# Editing a minibinder against a Bacillus helix-turn-helix protein

The target was a helix-turn-helix domain-containing protein from Bacillus, or possibly one domain of it. Its site was a largely helical surface with neighboring loops, mixing hydrophobic and polar side chains.

Target sequence: MAKLLTPLQVENNTIAAQNRKYMKHSRRNLYIALEEANLVFDESEVTYFRELWNGGANIIEIAKQMGRHQNEIAVLIIDQADQMKI

Starting minibinder, 91 residues: SNLSSPIDILRALIREYAQSRESGDEEAVRRYATYILALARAFGSRDFIRRFEEAVEDDETTEEDFLELYEAMAETYKESESFAESLLASQ

Co-folded model of the target and the binder:
Amino acid sequence: MAKLLTPLQVENNTIAAQNRKYMKHSRRNLYIALEEANLVFDESEVTYFRELWNGGANIIEIAKQMGRHQNEIAVLIIDQADQMKI
Amino acid sequence: SNLSSPIDILRALIREYAQSRESGDEEAVRRYATYILALARAFGSRDFIRRFEEAVEDDETTEEDFLELYEAMAETYKESESFAESLLASQ
């Protein structure tokens, strides 16, 4: 079944197309991954992370124990796995 | 655009894994698989780990197939996150 666009839907489609154009060439094309995250860890925090990891803690438990967001722990897991320290 | 669920990081890794696999970049494939499995362990998803490893063995597995495994895990994780938050509030 064909759908008929209303004038509002046509306007919204036009706005969306303009936003895609601007996102290629403007500050709104800047995506900042984990913008609110704090990805700086003390060495003692990293040592504690590995103790929890080796003890079998899951991401929720690790985040709770370290007082960190789960996204920050996920990044640390990737970093430590990349360096072959876990 | 803001801080999203950590499961979204896994989605990005799965896409990179699948794309590296299609391009034949063996080193990237190994690295991304390592990251994916470490995160899956941290999420406690033994079923995802088993299914991901099985999917890796099948040369016909597509990016869409890997993303379907992600969607199943993401649904389960959201349920686990809600439950864990309830337990933490009770302590």
């Amino acid at each position: 079944m064909a759908k008929l666009l209303t004038p509002l839907q046509v306007e919204n489609n036009t706005i969306a197309a303009q936003n895609r154009k601007y996102m290629k060439h403007s500050r709104r094309n800047l995506y900042i991954a984990l913008e609110e995250a704090n990805l700086v860890f003390d060495e003692s925090e990293v040592t504690y992370f590995r103790e929890l990891w080796n003890g079998g803690a899951n991401i929720i438990e690790i985040a709770k124990q370290m007082g960190r967001h789960q996204n920050e722990i996920a990044v640390l897991i990737i970093d430590q796995a990349d360096q072959m320290k876990i | 655009s803001n801080l999203s669920s950590p499961i979204d990081i896994l989605r990005a890794l799965i896409r990179e894994y699948a794309q590296s696999r299609e391009s034949g970049d063996e080193e990237a494939v190994r690295r991304y698989a390592t990251y994916i499995l470490a995160l899956a362990r941290a999420f406690g998803s033994r079923d995802f780990i088993r299914r991901f490893e099985e999917a890796v063995e099948d040369d016909e597995t597509t990016e869409e197939d890997f993303l379907e495994l992600y969607e199943a895990m993401a649904e389960t994780y959201k349920e686990s996150e809600s439950f864990a938050e309830s337990l933490l509030a009770s302590q």

All structures and outcomes here were computed, and none was tested experimentally.

In the starting model, binder helix 2 lay across target Trp53, Ile59, Ala74, Ile77 and Ile78, with binder Tyr35 hydrogen-bonded to target Asp82. The binder's N-terminal loop and helix 1 met the region around target Asn71, while helix 4 reached target Lys64 and Gln70. A script chose the edits, and each candidate was built on and compared with the current lead, the best design so far.

## Glu81Ile

Grafting Glu81Ile onto the starting design left its predicted grip about the same. On binder helix 4, Glu81 had grazed target Ile60 and Gln70, whereas isoleucine rested against Ile60. That hydrophobic contact brought no clear benefit, and the edit was dropped.

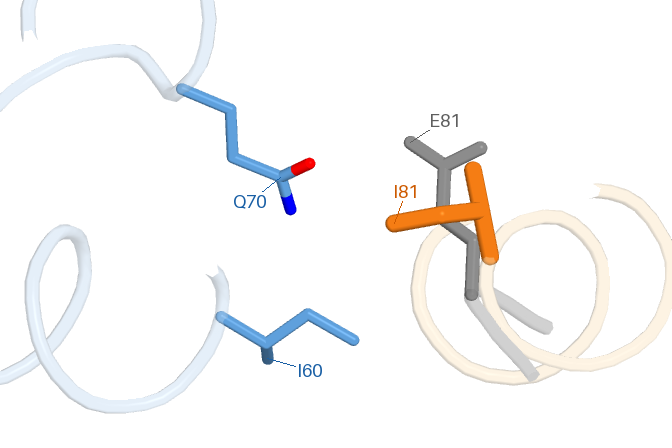
Glu81Ile, with the old side chain gray, the new one orange, and target Ile60 and Gln70 blue. Throughout, dashed lines are the polar contacts of just the one model drawn; only those that persist from model to model count as bonds in the text.

## Ser1Phe/Pro6Gln

Ser1Phe/Pro6Gln: a worse predicted binder. Binder Ser1 had brushed target Tyr31, and Pro6 on helix 1 had sat against target Ile59, Gln70 and Asn71. The candidate could not be placed reliably. Losing proline's compact ring may have hurt, although neither edit was tried alone.

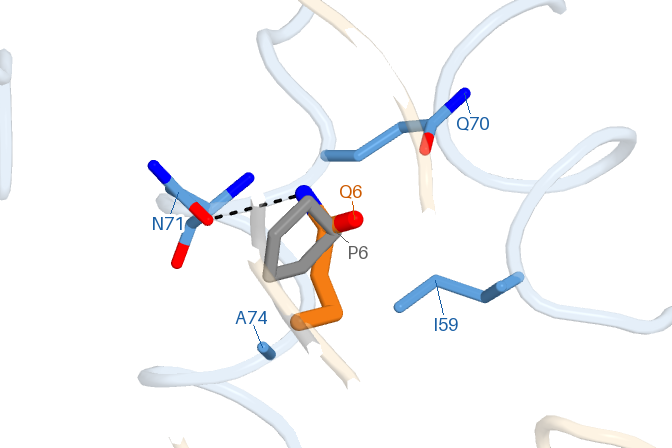
Pro6Gln beside target Ile59, Gln70, Asn71 and Ala74.

## Ala42Gly

With Ala42Gly, predicted binding improved relative to the current lead. This helix 2 position kept its backbone-to-backbone hydrogen bond with target Ile59 but lost its side-chain contact there, and the binder shifted. Removing the methyl group perhaps let the helix settle more comfortably. The edit was carried forward.

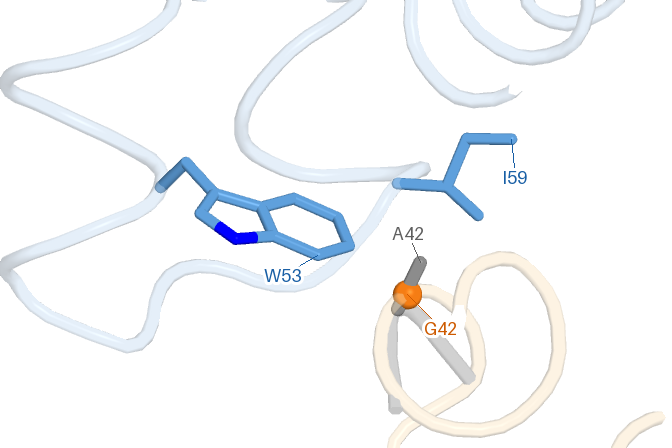
Ala42Gly near target Trp53 and Ile59, with the old binder laid onto the new pose.

## Arg15Tyr/Leu39Ile/Gly42Trp

Judged against the current lead, Arg15Tyr/Leu39Ile/Gly42Trp greatly diminished predicted binding. Binder Arg15 had lacked a consistent partner, Leu39 had touched target Ala74, and Gly42 had bonded to target Ile59. No dependable complex emerged. Tryptophan crowding that close backbone approach is a plausible cause, though it was not isolated.

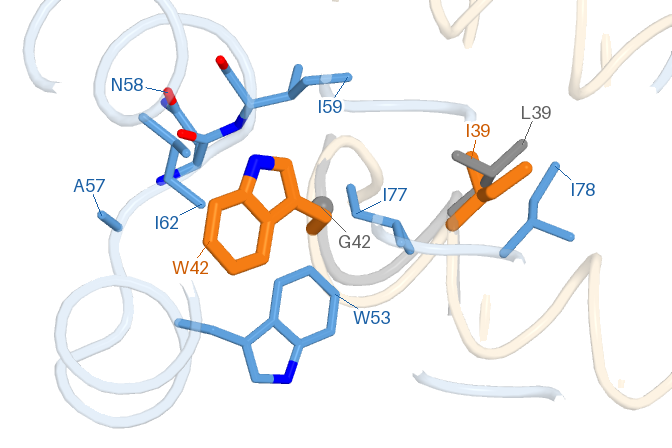
Gly42Trp and Leu39Ile laid onto the earlier pose, near target Trp53, Ile59, Ile77 and Ile78.

## Glu53Leu

The Glu53Leu candidate seemed, in the model, to bind far less strongly than the current lead. Binder Glu53, on helix 3, had made no lasting target contact, yet the binder's placement became uncertain. The contacts do not explain this.

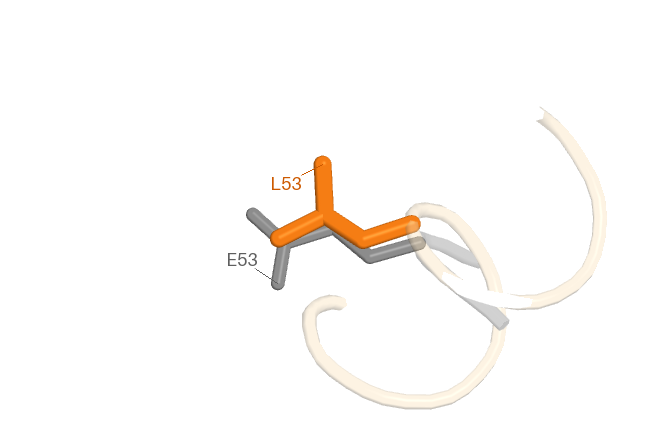
Glu53Leu, with no target residue close enough to draw.

## Arg41Thr/Glu71Gly/Glu81Gln/Glu85Gln

Arg41Thr/Glu71Gly/Glu81Gln/Glu85Gln was a loss for predicted binding. Binder Arg41 had lain against target Trp53 and hydrogen-bonded to its backbone. Of the edited helix 4 residues, only Glu81 had even skimmed the target. The candidate's binding mode was unresolved. Threonine may have been too short to replace arginine, and glycine may have weakened helix 4.

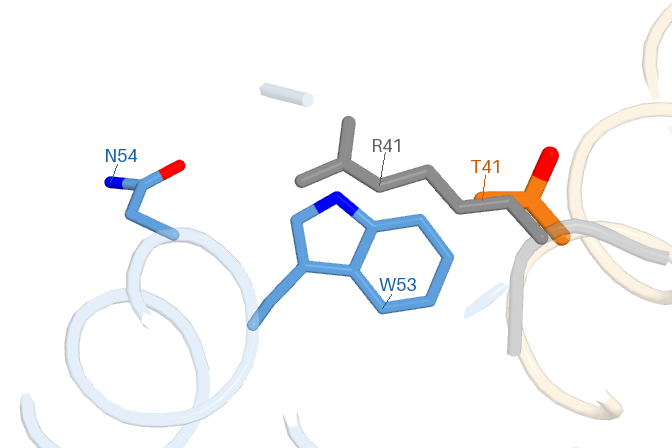
Arg41Thr beside target Trp53 and Asn54.

## Leu3Phe/Tyr77Phe

Adding Leu3Phe/Tyr77Phe to the current lead improved its modelled grip. In the binder's loop, Leu3 had by then no stable contact, whereas Phe3 met target Leu34 and formed a backbone hydrogen bond to target Asn71. Binder Ser4 lost its own bond to Asn71, and the pose shifted.

On helix 4, position 77 traded a hydrogen bond to target Gln70 for contact with target Ile60. Both phenylalanines thus found hydrophobic partners, so either could have helped. Both were kept.

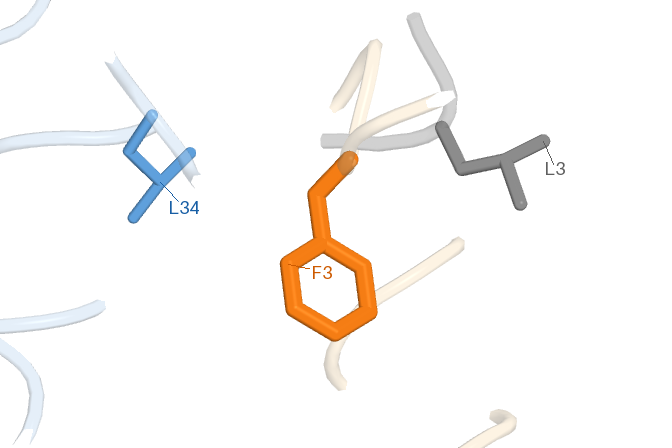
Leu3Phe beside target Leu34, with the old binder laid onto the new pose.

## Pro6Tyr/Arg15Ile/Thr34Asp/Leu39Trp

Pro6Tyr/Arg15Ile/Thr34Asp/Leu39Trp: a far worse binder, by prediction. Binder Pro6 had contacted target Ile59 and Gln70, Arg15 target Met1, Thr34 target Ala81, and Leu39 target Ala74 and Ile77. No trustworthy arrangement replaced these contacts. Large rings may have overfilled the interface, or aspartate may have suited its nonpolar neighbor poorly.

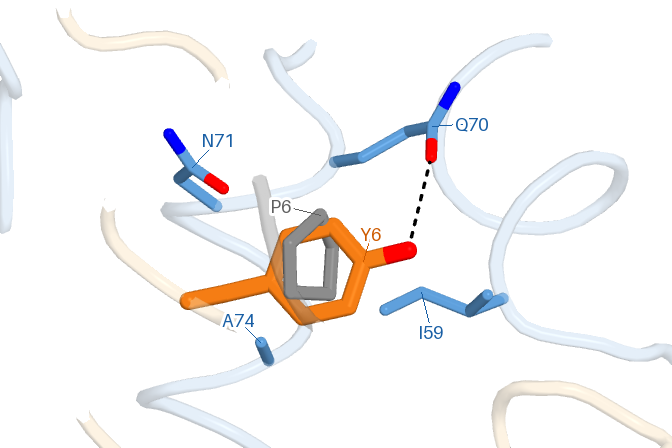
Pro6Tyr beside target Ile59, Gln70, Asn71 and Ala74.

## Glu16Leu

With Glu16Leu, computed binding deteriorated sharply relative to the current lead. Binder Glu16, on helix 1, had no persistent target partner, and the candidate could not be positioned with confidence. No lost contact accounts for the drop.

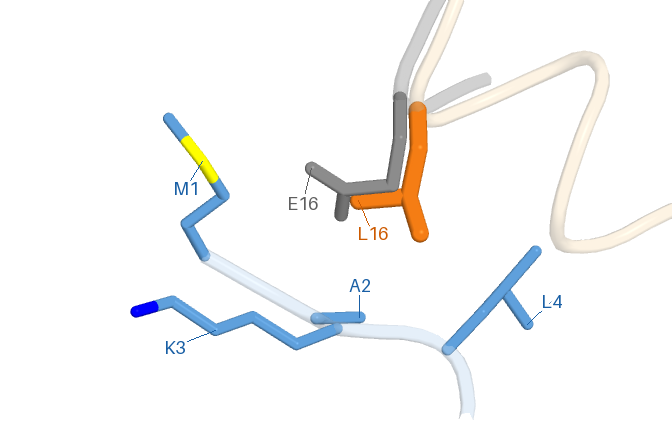
Glu16Leu near target Met1, Ala2, Lys3 and Leu4.

## Phe3Leu/Glu16Leu/Gly42Ala

Compared with the current lead, Phe3Leu/Glu16Leu/Gly42Ala gave much weaker predicted binding. It removed the ring touching target Leu34 and restored the methyl beside target Ile59, and no convincing complex formed. Since Glu16Leu alone had been very damaging, this said little about the reversions.

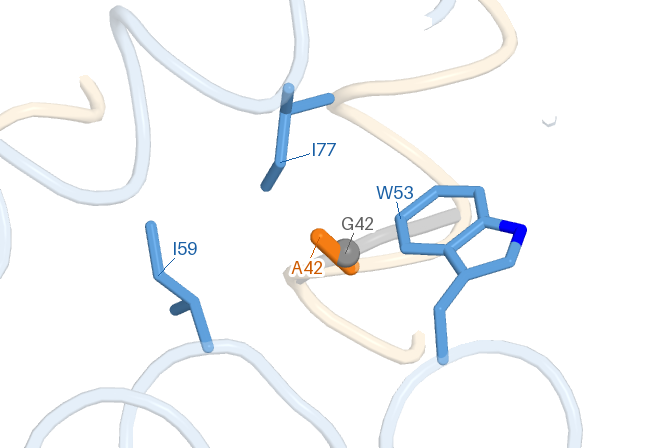
Gly42Ala near target Trp53, Ile59 and Ile77.

## Phe43Leu

The Phe43Leu candidate appeared to bind more strongly than the current lead in the prediction. On binder helix 2, Phe43 had pressed against target Ile59, which leucine only grazed, and binder Leu39 lost contact with target Ile77. Reduced contact does not readily explain a gain, though a smaller side chain may have eased crowding. The edit was retained.

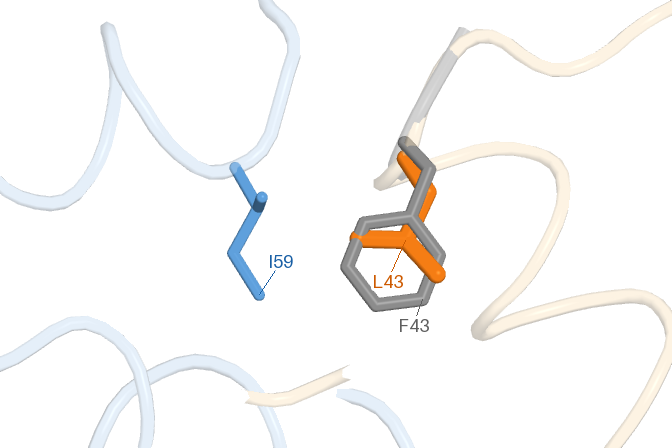
Phe43Leu beside target Ile59.

## Ala38Leu

Ala38Leu was a large loss for modelled binding. On binder helix 2, Ala38 had lightly touched target Trp53, Ile77 and Ala81. Leucine engaged target Trp53, Ala81 and Ile86, and binder Leu43 closed on target Ile59, but binder Thr34 lost Ala81. Despite the new contacts, the added bulk probably disturbed how the helix sat.

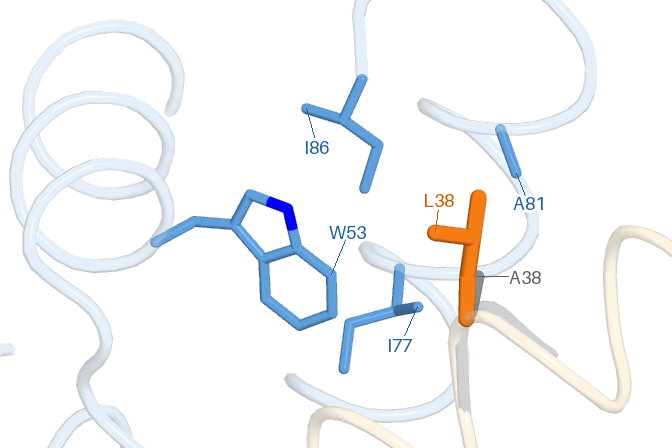
Ala38Leu among target Trp53, Ile77, Ala81 and Ile86.

## Leu13Tyr/Leu39Tyr/Arg41Val/Gly42Ile

Grafting Leu13Tyr/Leu39Tyr/Arg41Val/Gly42Ile onto the current lead greatly loosened its predicted grip. Binder Leu13 had brushed target Ile78, Leu39 had met target Ala74, and Arg41 and Gly42 had bonded to the target backbone at Trp53 and Ile59, respectively. The new geometry was uncertain. Valine cannot make arginine's side-chain hydrogen bonds, and the other edits added bulk, so any could have contributed.

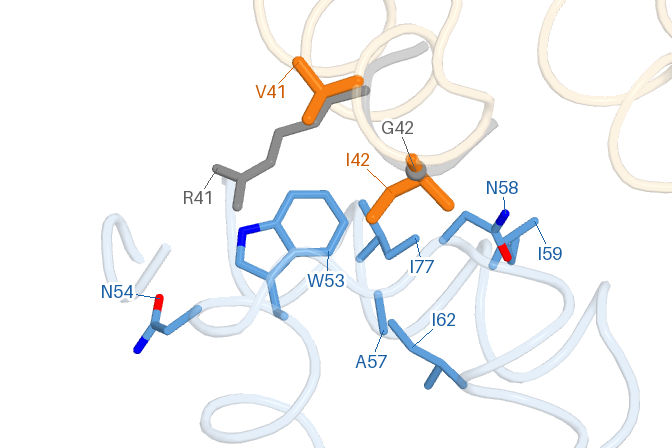
Gly42Ile and Arg41Val laid onto the earlier pose, near target Trp53, Asn54, Asn58 and Ile59.

## Ala38Arg

Ala38Arg: a much poorer predicted binder. Arginine reached target Ala81 and Ile86 and hydrogen-bonded to the latter's backbone. However, the binder moved, separating its Phe3 from target Leu34 and its Thr34 from target Ala81. Together with Ala38Leu, this suggested that position 38 had little room, whether for a hydrophobic or a charged side chain.

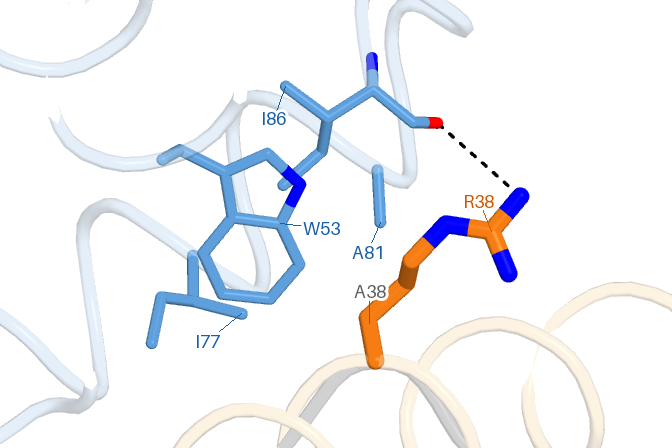
Ala38Arg among target Trp53, Ile77, Ala81 and Ile86.

## Glu54Ala/Ser80Leu/Glu81Gln

With Glu54Ala/Ser80Leu/Glu81Gln, expected binding improved over the current lead. On binder helix 4, Ser80 had lacked a regular partner and Glu81 had only skimmed target Gln70. Now Leu80, Gln81 and Phe77 gathered around target Ile60, Gln81 hydrogen-bonded to Gln70, and Phe77 also reached target Ile59. Binder position 54 stayed out of contact. Better burial of Ile60 is a likely explanation, though no single edit can be credited. All three were carried forward.

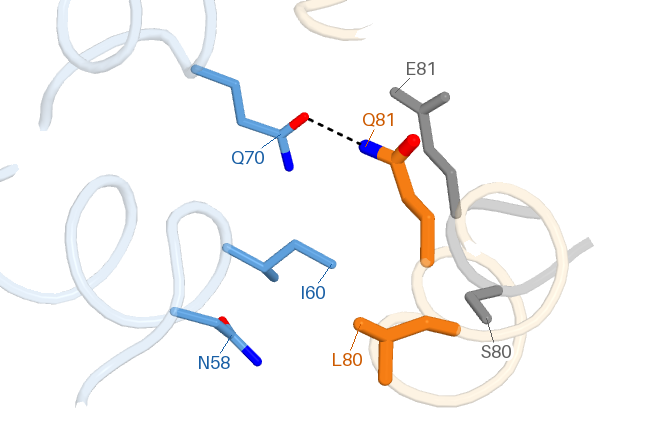
Glu81Gln and Ser80Leu near target Asn58, Ile60 and Gln70.

## Ser20Ala/Tyr70Asn/Thr76Glu/Ser82Ala

Judged against the current lead, Ser20Ala/Tyr70Asn/Thr76Glu/Ser82Ala conferred better predicted binding. None of these positions on binder helices 1 and 4 consistently touched the target before or after, and binder Thr34 lost contact with target Ala81. The contacts leave the gain unexplained, although the alanines may have stabilized their helices. The edits were kept.

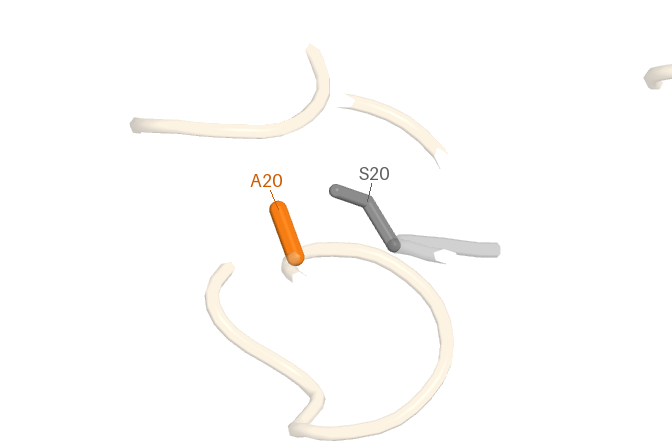
Ser20Ala, with no target residue close enough to draw.

## The resulting design and what the target favors

The best design combined Leu3Phe/Ser20Ala/Ala42Gly/Phe43Leu/Glu54Ala/Tyr70Asn/Thr76Glu/Tyr77Phe/Ser80Leu/Glu81Gln/Ser82Ala. It was predicted to bind far better than the start, with a confidently modelled interface.

Final sequence: SNFSSPIDILRALIREYAQARESGDEEAVRRYATYILALARGLGSRDFIRRFEAAVEDDETTEEDFLELNEAMAEEFKELQAFAESLLASQ

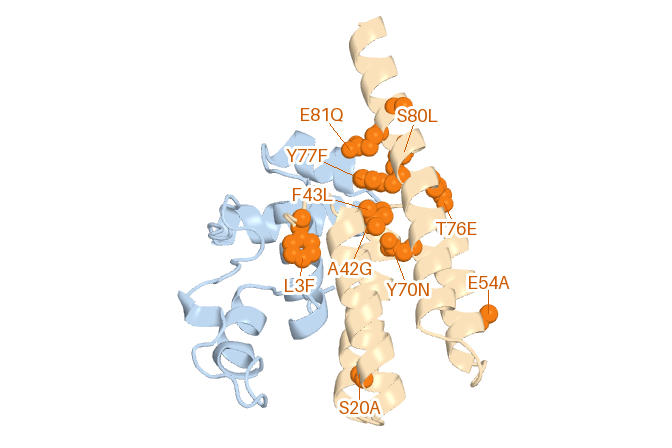
The final complex, with the target pale blue, the binder pale orange, and side chains that differ from the start as orange spheres.

The predictions favored a compact face on binder helix 2: alanine at 38, leucine over phenylalanine at 43, and glycine at 42, bonded to the backbone of target Ile59. Around these, binder Arg41 held target Trp53, Leu39 met target Ala74, and Tyr35 engaged target Ile78 and Asp82, though none of those three was tested alone.

On the flanks, the models favored mostly hydrophobic coverage. Binder Phe3 lay against target Tyr31, Ala33 and Leu34, while binder Pro6, Ile9 and Leu13 met target Ile59, Asn71 and Ile78, respectively. Binder Phe77, Leu80, Gln81 and Ala84 surrounded target Ile60, with the glutamine also supplying a polar partner for target Gln70.

The predictions argued against bulk at binder position 38 and, less cleanly, at 6, 39 and 42. They also disfavored leucine in place of binder Glu16 or Glu53, even though neither glutamate held a steady contact with the target.